The target is a DUF2170 family protein from Halomonas, possibly a single domain of it, and the binder is a nanobody. The site spans a helix, the loop that follows it and several neighbouring strands. All structures and binding outcomes here are computed, and none has been measured.

Target sequence: MTSITSIKNDIAEHVMWNLDLQHDCIRITNDDEIDVYLAHHGHQIIIESLLFESDAVIDSASLNDHILRTHQLLPLSSVGIKNIGGVDYYIAFGALSSTSSSQDIIHEIDVLMSNIPKFVSAYSDHIRVGEPA

Starting nanobody, numbered sequentially along the chain: QVQLQESGGGLVQSGGSLRLSCAASRNIYLYFAVGWYRQAPGNQRELVASIRGSGSINYVDSVKGRFTISRDIAENTVYLQMNSLNPEDTAVYYCKGDLYLNARFYAYWGKGTQVTVSS

This is the structural model for those sequences.
């Protein structure tokens, strides 16, 4: 079984990303300052990135229906809602077997990072904008 | 340091045209919305036109049919083509970009560009 530290070391030899070992995950940051978090949970490796809080959404029921119908259109990544510290976030994520190769893990992260702006753009009509002060 | 930079303002006679540019230092796809705002002396800053990451466009009624917002992704630039200008369009025009990055909201304003329409 691969440890989180072992995964970090394997990935670090093959990427230019910034890798920061946290308490229970790896924070992975690219040149666009997009953060992806990798965690190992039993039989799965989960990679995920935060999109926006539920409070940013104009009509969550409308957005959720749209997400459910469309998120599979981007490869390898899915969209969901996760409660973190009492706050609901929309997230983009991918799931891999815990036996996946470093090459598969790197590919999944790379695709997720490229999908983040695409998800935000695709759902931008549902996100509240601010007004000038 | 500078996230958004406006250009293209100036003095024009009534009935004339100007094109404003808003150049972004970040990839324009990272902004879920980019908008043009204007502020005349003694007034509040008001929305003029906006474009969303999806490509959806909104205009205030007073500029519909006269102004066109567009973007050039390769140039990281949003444009405001202003036609049939009248003195009521005189204002400082600001570009605003709204983005979520790692679930954090950021709003960036340009420094503004003066548009003056003489009668």
């Amino acid at each position: 079984m691969t440890s989180i530290t072992s995964i970090k070391n394997d990935i670090a030899e093959h990427v230019m990303w910034n890798l920061d070992l946290q308490h229970d995950c790896i924070r992975i940051t690219n040149d666009d300052e997009i953060d992806v978090y990798l965690a190992h949970h039993g039989h799965q490796i989960i990679i995920e990135s935060l999109l926006f809080e539920s409070d940013a959404v104009i009509d969550s029921a409308s957005l959720n229906d749209h997400i459910l119908r469309t998120h599979q259109l981007l490869p390898l990544s899915s969209v969901g809602i996760k409660n973190i510290g009492g706050v609901d976030y929309y997230i983009a994520f991918g799931a891999l077997s815990s036996t996946s190769s470093s090459q598969d893990i790197i590919h999944e992260i790379d695709v997720l990072m490229s999908n983040i702006p695409k998800f935000v753009s695709a759902y931008s009509d549902h996100i509240r904008v601010g007004e000038p002060a | 340091q500078v996230q958004l930079q406006e250009s293209g303002g100036g003095l024009v006679q009534s009935g004339g045209s100007l094109r404003l540019s808003c150049a972004a230092s970040r990839n324009i796809y990272l902004y879920f919305a980019v908008g043009w705002y204007r502020q005349a002396p003694g007034n509040q800053r008001e929305l003029v036109a906006s474009i969303r990451g999806s490509g959806s466009i909104n205009y205030v009624d007073s500029v519909k049919g006269r102004f066109t917002i567009s973007r050039d992704i390769a140039e990281n630039t949003v444009y405001l083509q202003m036609n049939s200008l009248n003195p009521e369009d005189t204002a400082v025009y600001y570009c605003k970009g709204d983005l979520y990055l790692n679930a954090r909201f950021y709003a960036y304003w340009g420094k503004g560009t003066q548009v003056t329409v003489s009668s």

At the start, CDR2 forms hydrogen bonds along the target helix at Ser121, Ser124 and Asp125, while CDR1 reaches target Glu33, Pro117, Ile127 and Val129. CDR3 lies across the strands, meeting the target's acidic Glu33 and Asp35 and a hydrophobic patch of Leu50, Phe52 and Tyr89. Every substitution below is in the nanobody.

The first design changes Ser56 to Thr in CDR2 and Phe105 to Arg in CDR3. Ser56 hydrogen-bonds to target Asp125, while Phe105 has no lasting contact. Against the starting nanobody, predicted binding is stronger, and both substitutions are carried forward. Thr56 keeps the bond to Asp125, Arg105 adds one to the backbone of target Arg128, and binder Tyr29 settles against target Pro117. The long arginine, able to reach a backbone carbonyl, is a plausible contributor, but neither change is tested alone.

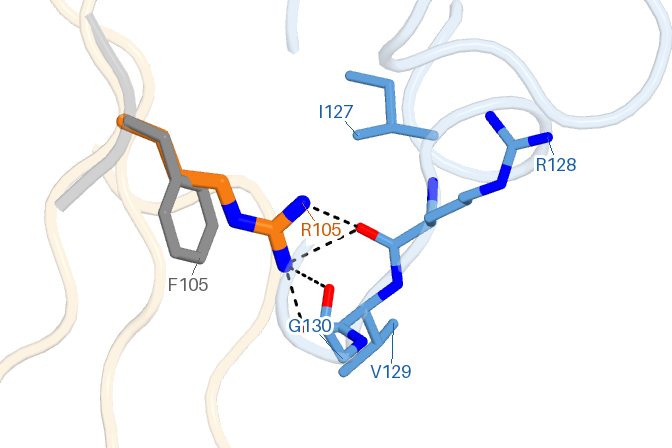
Phe105 to Arg beside target Ile127, Arg128, Val129 and Gly130, with the old side chain gray, the new one orange and the target's residues blue. Only one of the repeated predictions is pictured each time, with dashes for its possible hydrogen bonds; the text follows the consensus of the predictions, so the two can differ.

Next come Arg26 to Gly in CDR1 and Ser54 to Phe in CDR2. Arg26 forms a salt bridge with target Glu33 and bonds to the backbone of Asp32. Ser54 hydrogen-bonds to target Asp125 and, through its backbone, to Ser121 and Ser124. The pair leaves the nanobody a weaker predicted binder. Gly26 holds nothing steadily, and Phe54 rests on target Lys118, Ser121 and Ala122. That packing apparently cannot repay the polar bonds lost.

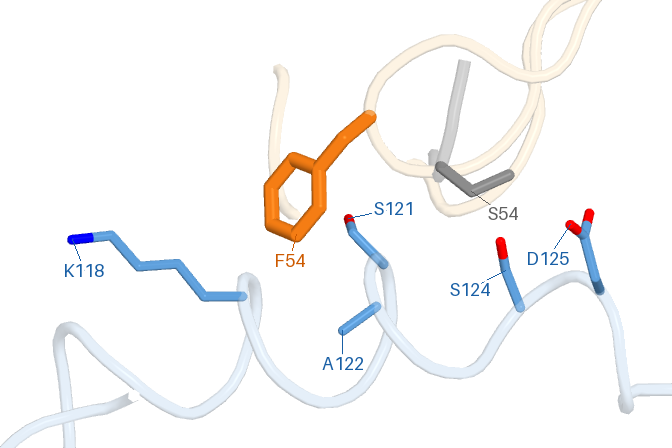
Ser54 to Phe, with target Lys118, Ser121, Ala122, Ser124 and Asp125.

Ser54 to Gly, at that same hydrogen-bonding position, is paired with Arg105 to Gly, where the arginine reaches the backbone of target Arg128. Adding these is expected to make binding far weaker. Gly54 only grazes target Ser124, Gly105 has no stable partner, and the nanobody shifts on the target. Probably one or both of the old side chains help fix its position.

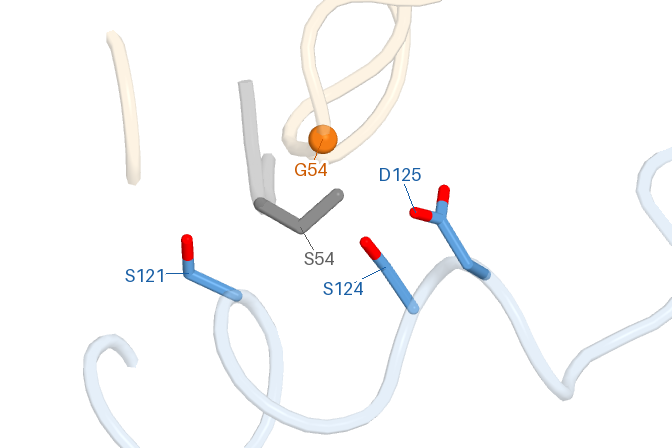
Ser54 to Gly, with target Ser121, Ser124 and Asp125.

Within CDR1, Arg26 to Val replaces the partner of target Asp32 and Glu33, and Leu30 to Phe replaces a side chain lying on target Pro117. Together they yield predicted binding about equal to that of the best design so far, and are not kept. Val26 loses contact, while Phe30 spreads over target Asp32, Ile34 and Pro117. The wider packing may offset the lost salt bridge, or both changes may matter little.

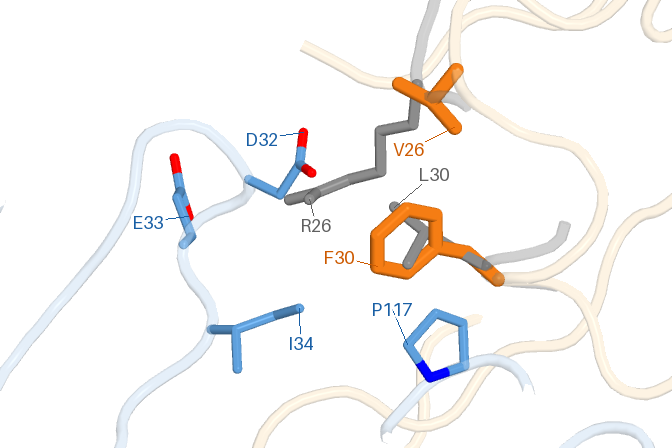
Leu30 to Phe and Arg26 to Val, with target Asp32, Glu33, Ile34 and Pro117.

Another design takes Gly53 to Val in CDR2 and Arg105 to Glu. Gly53 lightly brushes target Ser121 and Ser124, and Arg105 bonds to the Arg128 backbone. Compared with the best design so far, modelled binding is far weaker. Val53 presses on Ser121, and the neighbouring binder Ser54 loses its backbone bonds to the helix, which suggests crowding. Glu105 bonds to the backbone of target Gly130, and binder Tyr37 and Trp109 meet target Pro132, evidently without compensating.

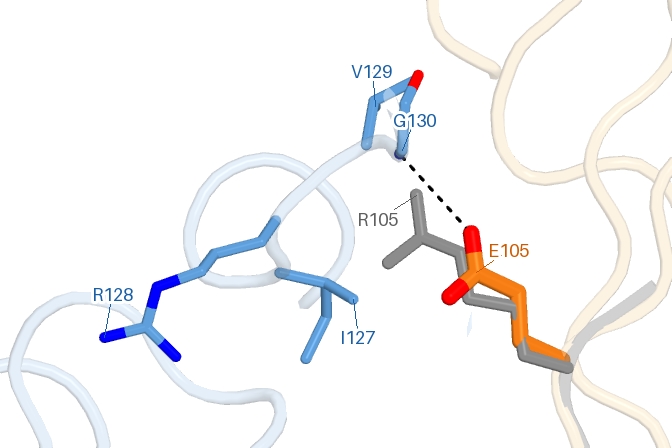
Arg105 to Glu, with target Ile127, Arg128, Val129 and Gly130.

Tyr29 to Leu in CDR1 comes with Tyr100 to Leu in CDR3. Tyr29 lies against target Pro117, and Tyr100 against target Phe52, Ala56 and Ile127. These substitutions leave the nanobody a stronger predicted binder, and join Thr56 and Arg105 in the best design so far. Leu29 touches both Pro117 and Ser121, while Leu100 keeps Phe52 and Ile127 and exchanges Ala56 for Val120. A smaller, branched aliphatic side chain may fit these largely nonpolar surfaces better than a flat phenol, though the gain cannot be assigned to either position.

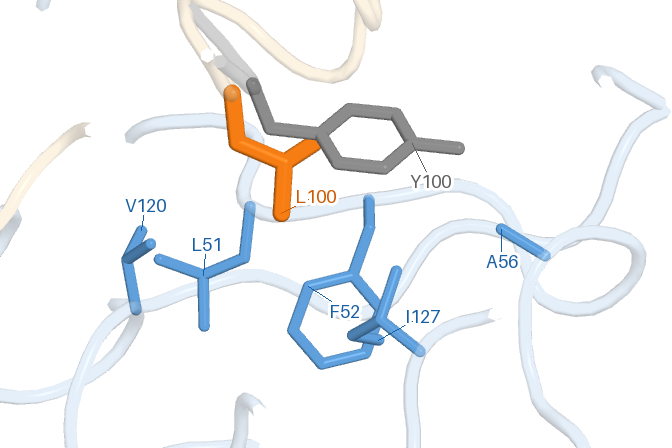
Tyr100 to Leu, with target Leu51, Phe52, Ala56, Val120 and Ile127.

On this background, Asn27 to Leu in CDR1 is combined with Gly53 to Asn. Asn27 contacts target Pro117, and the Gly53 backbone now bonds to target Ser124. Adding the pair is predicted to weaken binding greatly. Leu27 moves to target Asp32. Asn53 bonds to Ser121 and Ser124, but binder Ser54 loses its backbone bond to Ser121, and Leu100 leaves target Ile127. The new bonds seem to come at the expense of the surrounding fit.

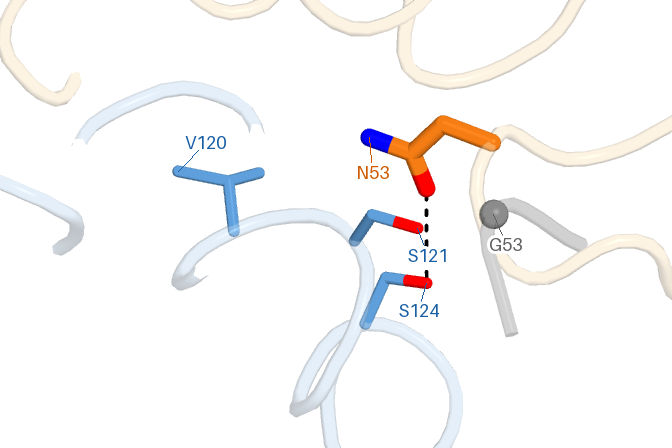
Gly53 to Asn, with target Val120, Ser121 and Ser124.

Leu30 to Val is tried alongside Asn102 to Gln in CDR3. Leu30 sits on target Pro117, while Asn102 bonds to the backbone of target Glu33 and Asp35 and to the Asp35 side chain. The changes yield a much looser binder in the prediction. Val30 falls away from Pro117, as do binder Asn27 and Leu29. Gln102 still touches Asp35 but bonds only to Glu33. Both changes are chemically conservative, so side-chain length probably matters at one or both positions.

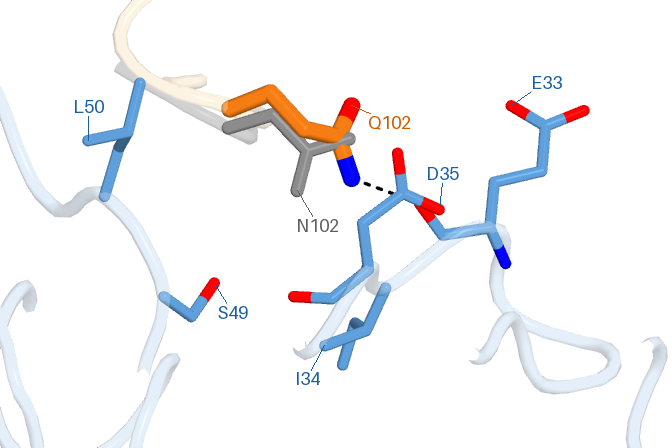
Asn102 to Gln, with target Glu33, Ile34, Asp35, Ser49 and Leu50.

Leu30 to Ile and Gly53 to Thr revisit the contacts with target Pro117 and Ser124, respectively. Relative to the best design so far, computed binding is far weaker. Thr53 hydrogen-bonds to Ser121 and Ser124, but Ile30 finds no steady contact, and binder Asn27 and Leu29 again leave Pro117. Branching next to the backbone, shared by valine and isoleucine, may suit position 30 poorly, although the added bulk at 53 could also be responsible.

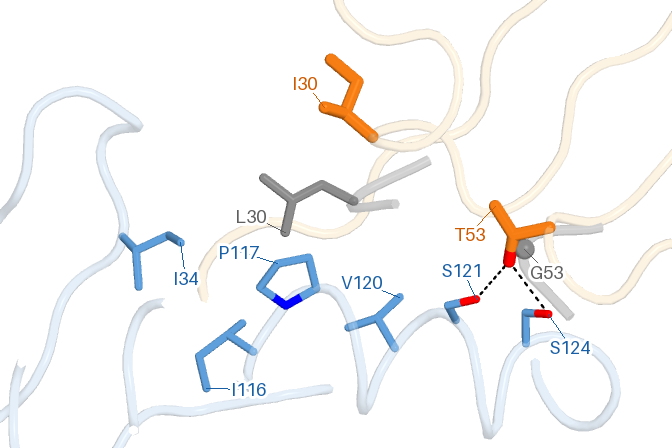
Gly53 to Thr and Leu30 to Ile, with target Ile34, Pro117, Ser121 and Ser124.

The next design changes Arg52 to Gly in CDR2 and Ala103 to Gly in CDR3. Arg52 bonds to the backbone of target Ser124 and Ile127. Ala103 pairs backbone to backbone with target Leu50 and Leu51 and nestles against Leu50, Phe52 and Tyr89. This leaves the nanobody a weaker binder as modelled. Gly52 scarcely reaches Ser124, and Gly103 retains only the bond to Leu50. The likely costs are the arginine's hydrogen bonds and the alanine's packing, perhaps with added loop flexibility.

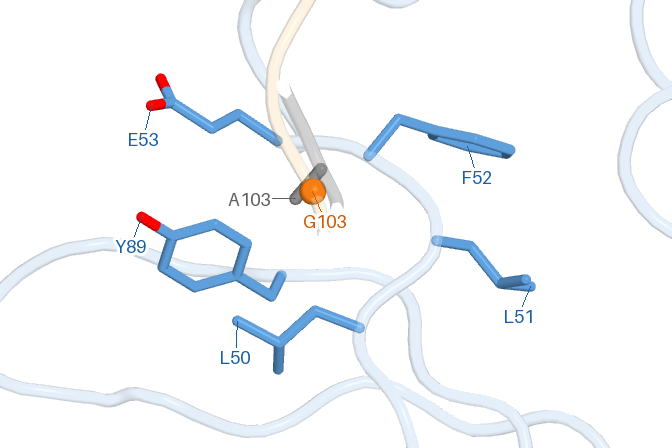
Ala103 to Gly, with target Leu50, Leu51, Phe52, Glu53 and Tyr89.

Arg52 to Phe and Gly53 to His replace adjacent residues that both hydrogen-bond to target Ser124. Adding them is expected to make binding much weaker. The new phenylalanine has no settled contact. His53 bonds to target Ser121, but binder Ser54 loses its backbone bonds to the helix. A phenyl ring cannot donate hydrogen bonds as arginine does, and the histidine probably displaces the loop.

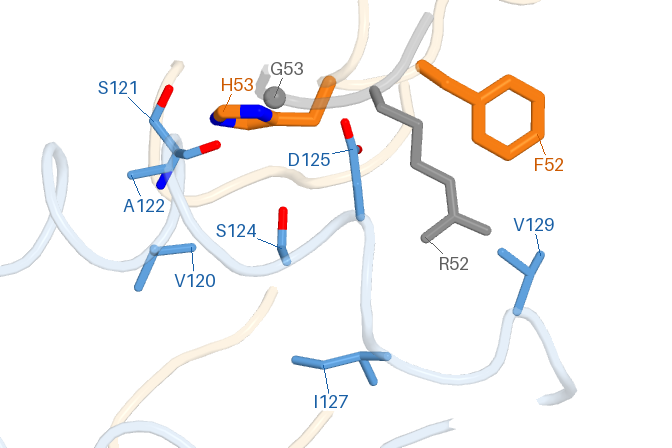
Gly53 to His and Arg52 to Phe, with target Ser121, Ser124, Asp125 and Ile127.

Arg26 to Tyr and Gly53 to Tyr act on the salt bridge to target Glu33 and the backbone bond to target Ser124. They yield a far looser predicted binder. Tyr26 lies against target Asp32 and Glu33 and hydrogen-bonds to the latter. Tyr53 leans on Ser121, and the backbone bond from binder Ser54 to that serine disappears again. Since an earlier design loses Arg26 at no evident net cost, position 53 is the likelier cause.

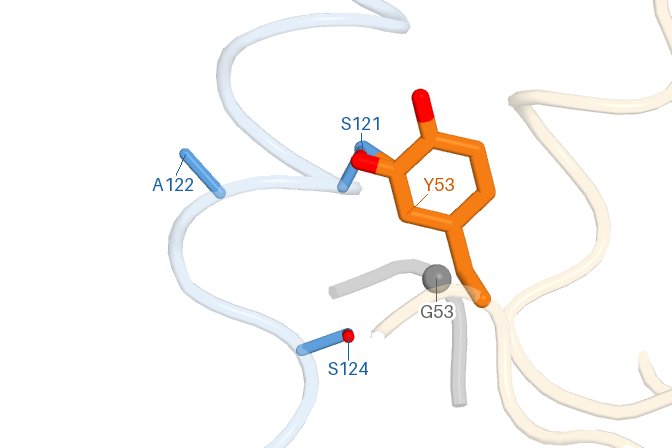
Gly53 to Tyr, with target Ser121, Ala122 and Ser124.

Arg52 to Asn is paired with Leu101 to Thr in CDR3. Arg52 reaches the target backbone at Ser124 and Ile127, and Leu101 covers target Glu33 and Ile34. Against the best design so far, predicted binding is weaker. Asn52 bonds to target Asp125, which binder Ser54 gives up as its bonds rearrange, and Thr101 only skims the strand. Both replacements appear too short to reproduce the original contacts.

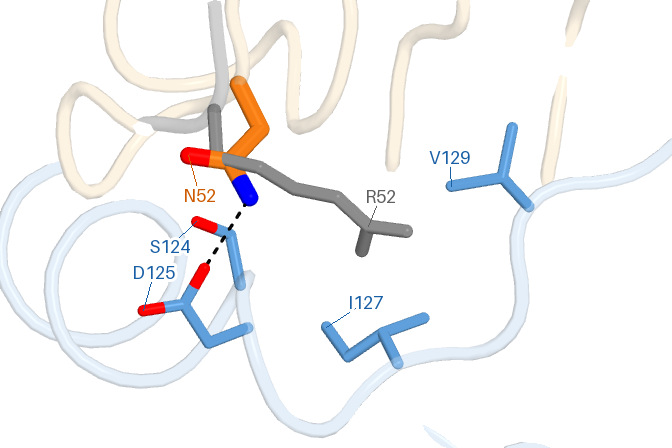
Arg52 to Asn, with target Ser124, Asp125, Ile127 and Val129.

Within CDR3, Asn102 to Leu comes with Arg105 to His. Asn102 bonds to target Glu33 and Asp35, while Arg105 touches target Ala56 and bonds to the Arg128 backbone. The substitutions leave the nanobody a far weaker predicted binder. The complex cannot be modelled reliably, so there are no contacts to explain the result. Leucine's inability to make the amide's hydrogen bonds is one possible reason.

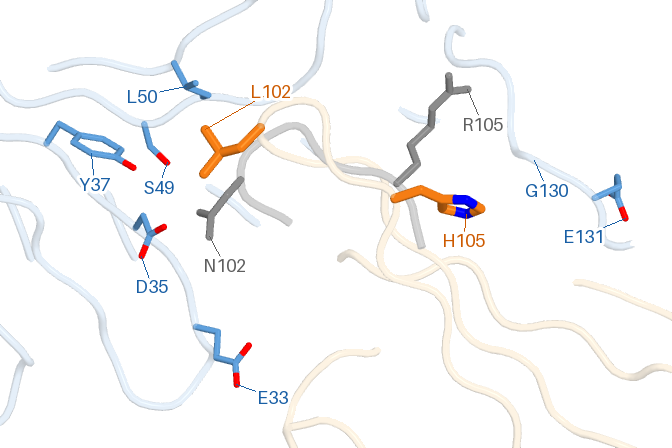
Asn102 to Leu and Arg105 to His, with target Glu33, Asp35, Leu50 and Gly130.

Ser54 to Asp and Leu101 to Lys introduce charges where the serine bonds to target Ser121, Ser124 and Asp125 and the leucine covers target Glu33 and Ile34. Adding them is predicted to make binding far weaker. Lys101 forms a salt bridge with Glu33, but binder Asn102 loses its bond to that residue's backbone. Asp54 sits close to target Asp125, which loses its bond to binder Thr56. Repulsion between the aspartates and the loss of leucine packing may both contribute.

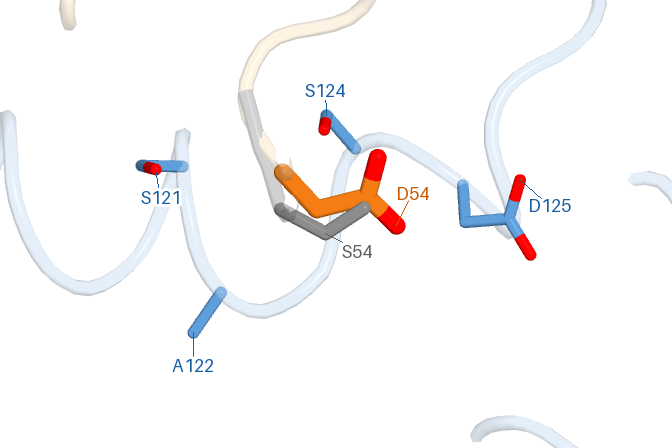
Ser54 to Asp, with target Ser121, Ala122, Ser124 and Asp125.

Ala33 to Asp in CDR1 is combined with Leu100 to Phe. Binder Ala33 is in marginal contact with target Val129, and Leu100 sits among target Phe52, Val120 and Ile127. The pair yields a much looser binder in the prediction. No dependable placement emerges, so contacts offer no explanation. A carboxylate beside a hydrophobic surface could be costly, and the ring may fit less well than leucine.

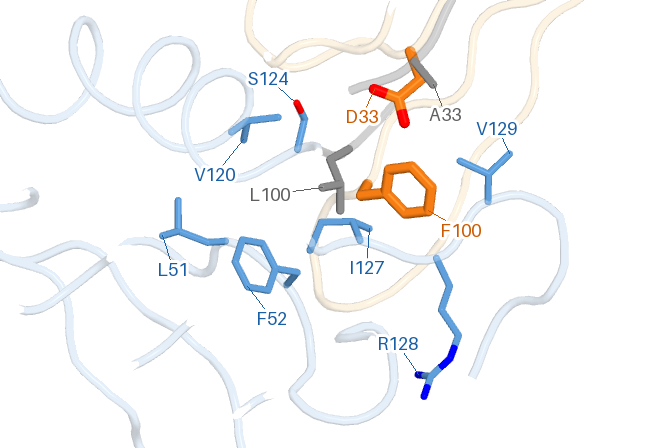
Leu100 to Phe and Ala33 to Asp, laid onto the earlier design's pose, with target Phe52, Val120, Ile127 and Val129.

The best design overall carries Tyr29 to Leu, Ser56 to Thr, Tyr100 to Leu and Phe105 to Arg. It is predicted to bind far more strongly than the starting nanobody, and its interface is modelled with confidence.

Final sequence: QVQLQESGGGLVQSGGSLRLSCAASRNILLYFAVGWYRQAPGNQRELVASIRGSGTINYVDSVKGRFTISRDIAENTVYLQMNSLNPEDTAVYYCKGDLLLNARRYAYWGKGTQVTVSS

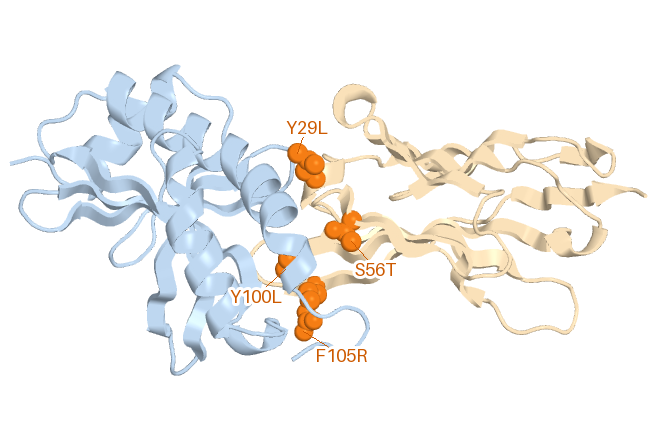
The whole final complex, with the target pale blue, the binder pale orange and the side chains that differ from the start as orange spheres.

Because the substitutions come in pairs, preferences at single positions remain inferences. Along the target helix, the predictions favor a close-fitting, polar CDR2: Arg52 to reach backbone carbonyls, glycine at 53, and the small hydroxyl side chains of Ser54 and Thr56 facing target Asp125. They favor leucines at binder positions 29 and 30 against target Pro117, at 100 among target Phe52, Val120 and Ile127, and at 101 over target Ile34. Elsewhere in CDR3, they favor Asn102 and Ala103 for bonding to the strands and Arg105 for reaching the target's Arg128 backbone. Binder Arg26 seems more negotiable.

The predictions argue most consistently against a larger residue at binder position 53, where every design that replaces glycine fares far worse. They also disfavor designs with an acid at 33, 54 or 105, valine or isoleucine at 30, or a contacting side chain cut back to glycine. On this surface, a new hydrogen bond or salt bridge seems to be worth little if it disturbs the backbone bonds already in place.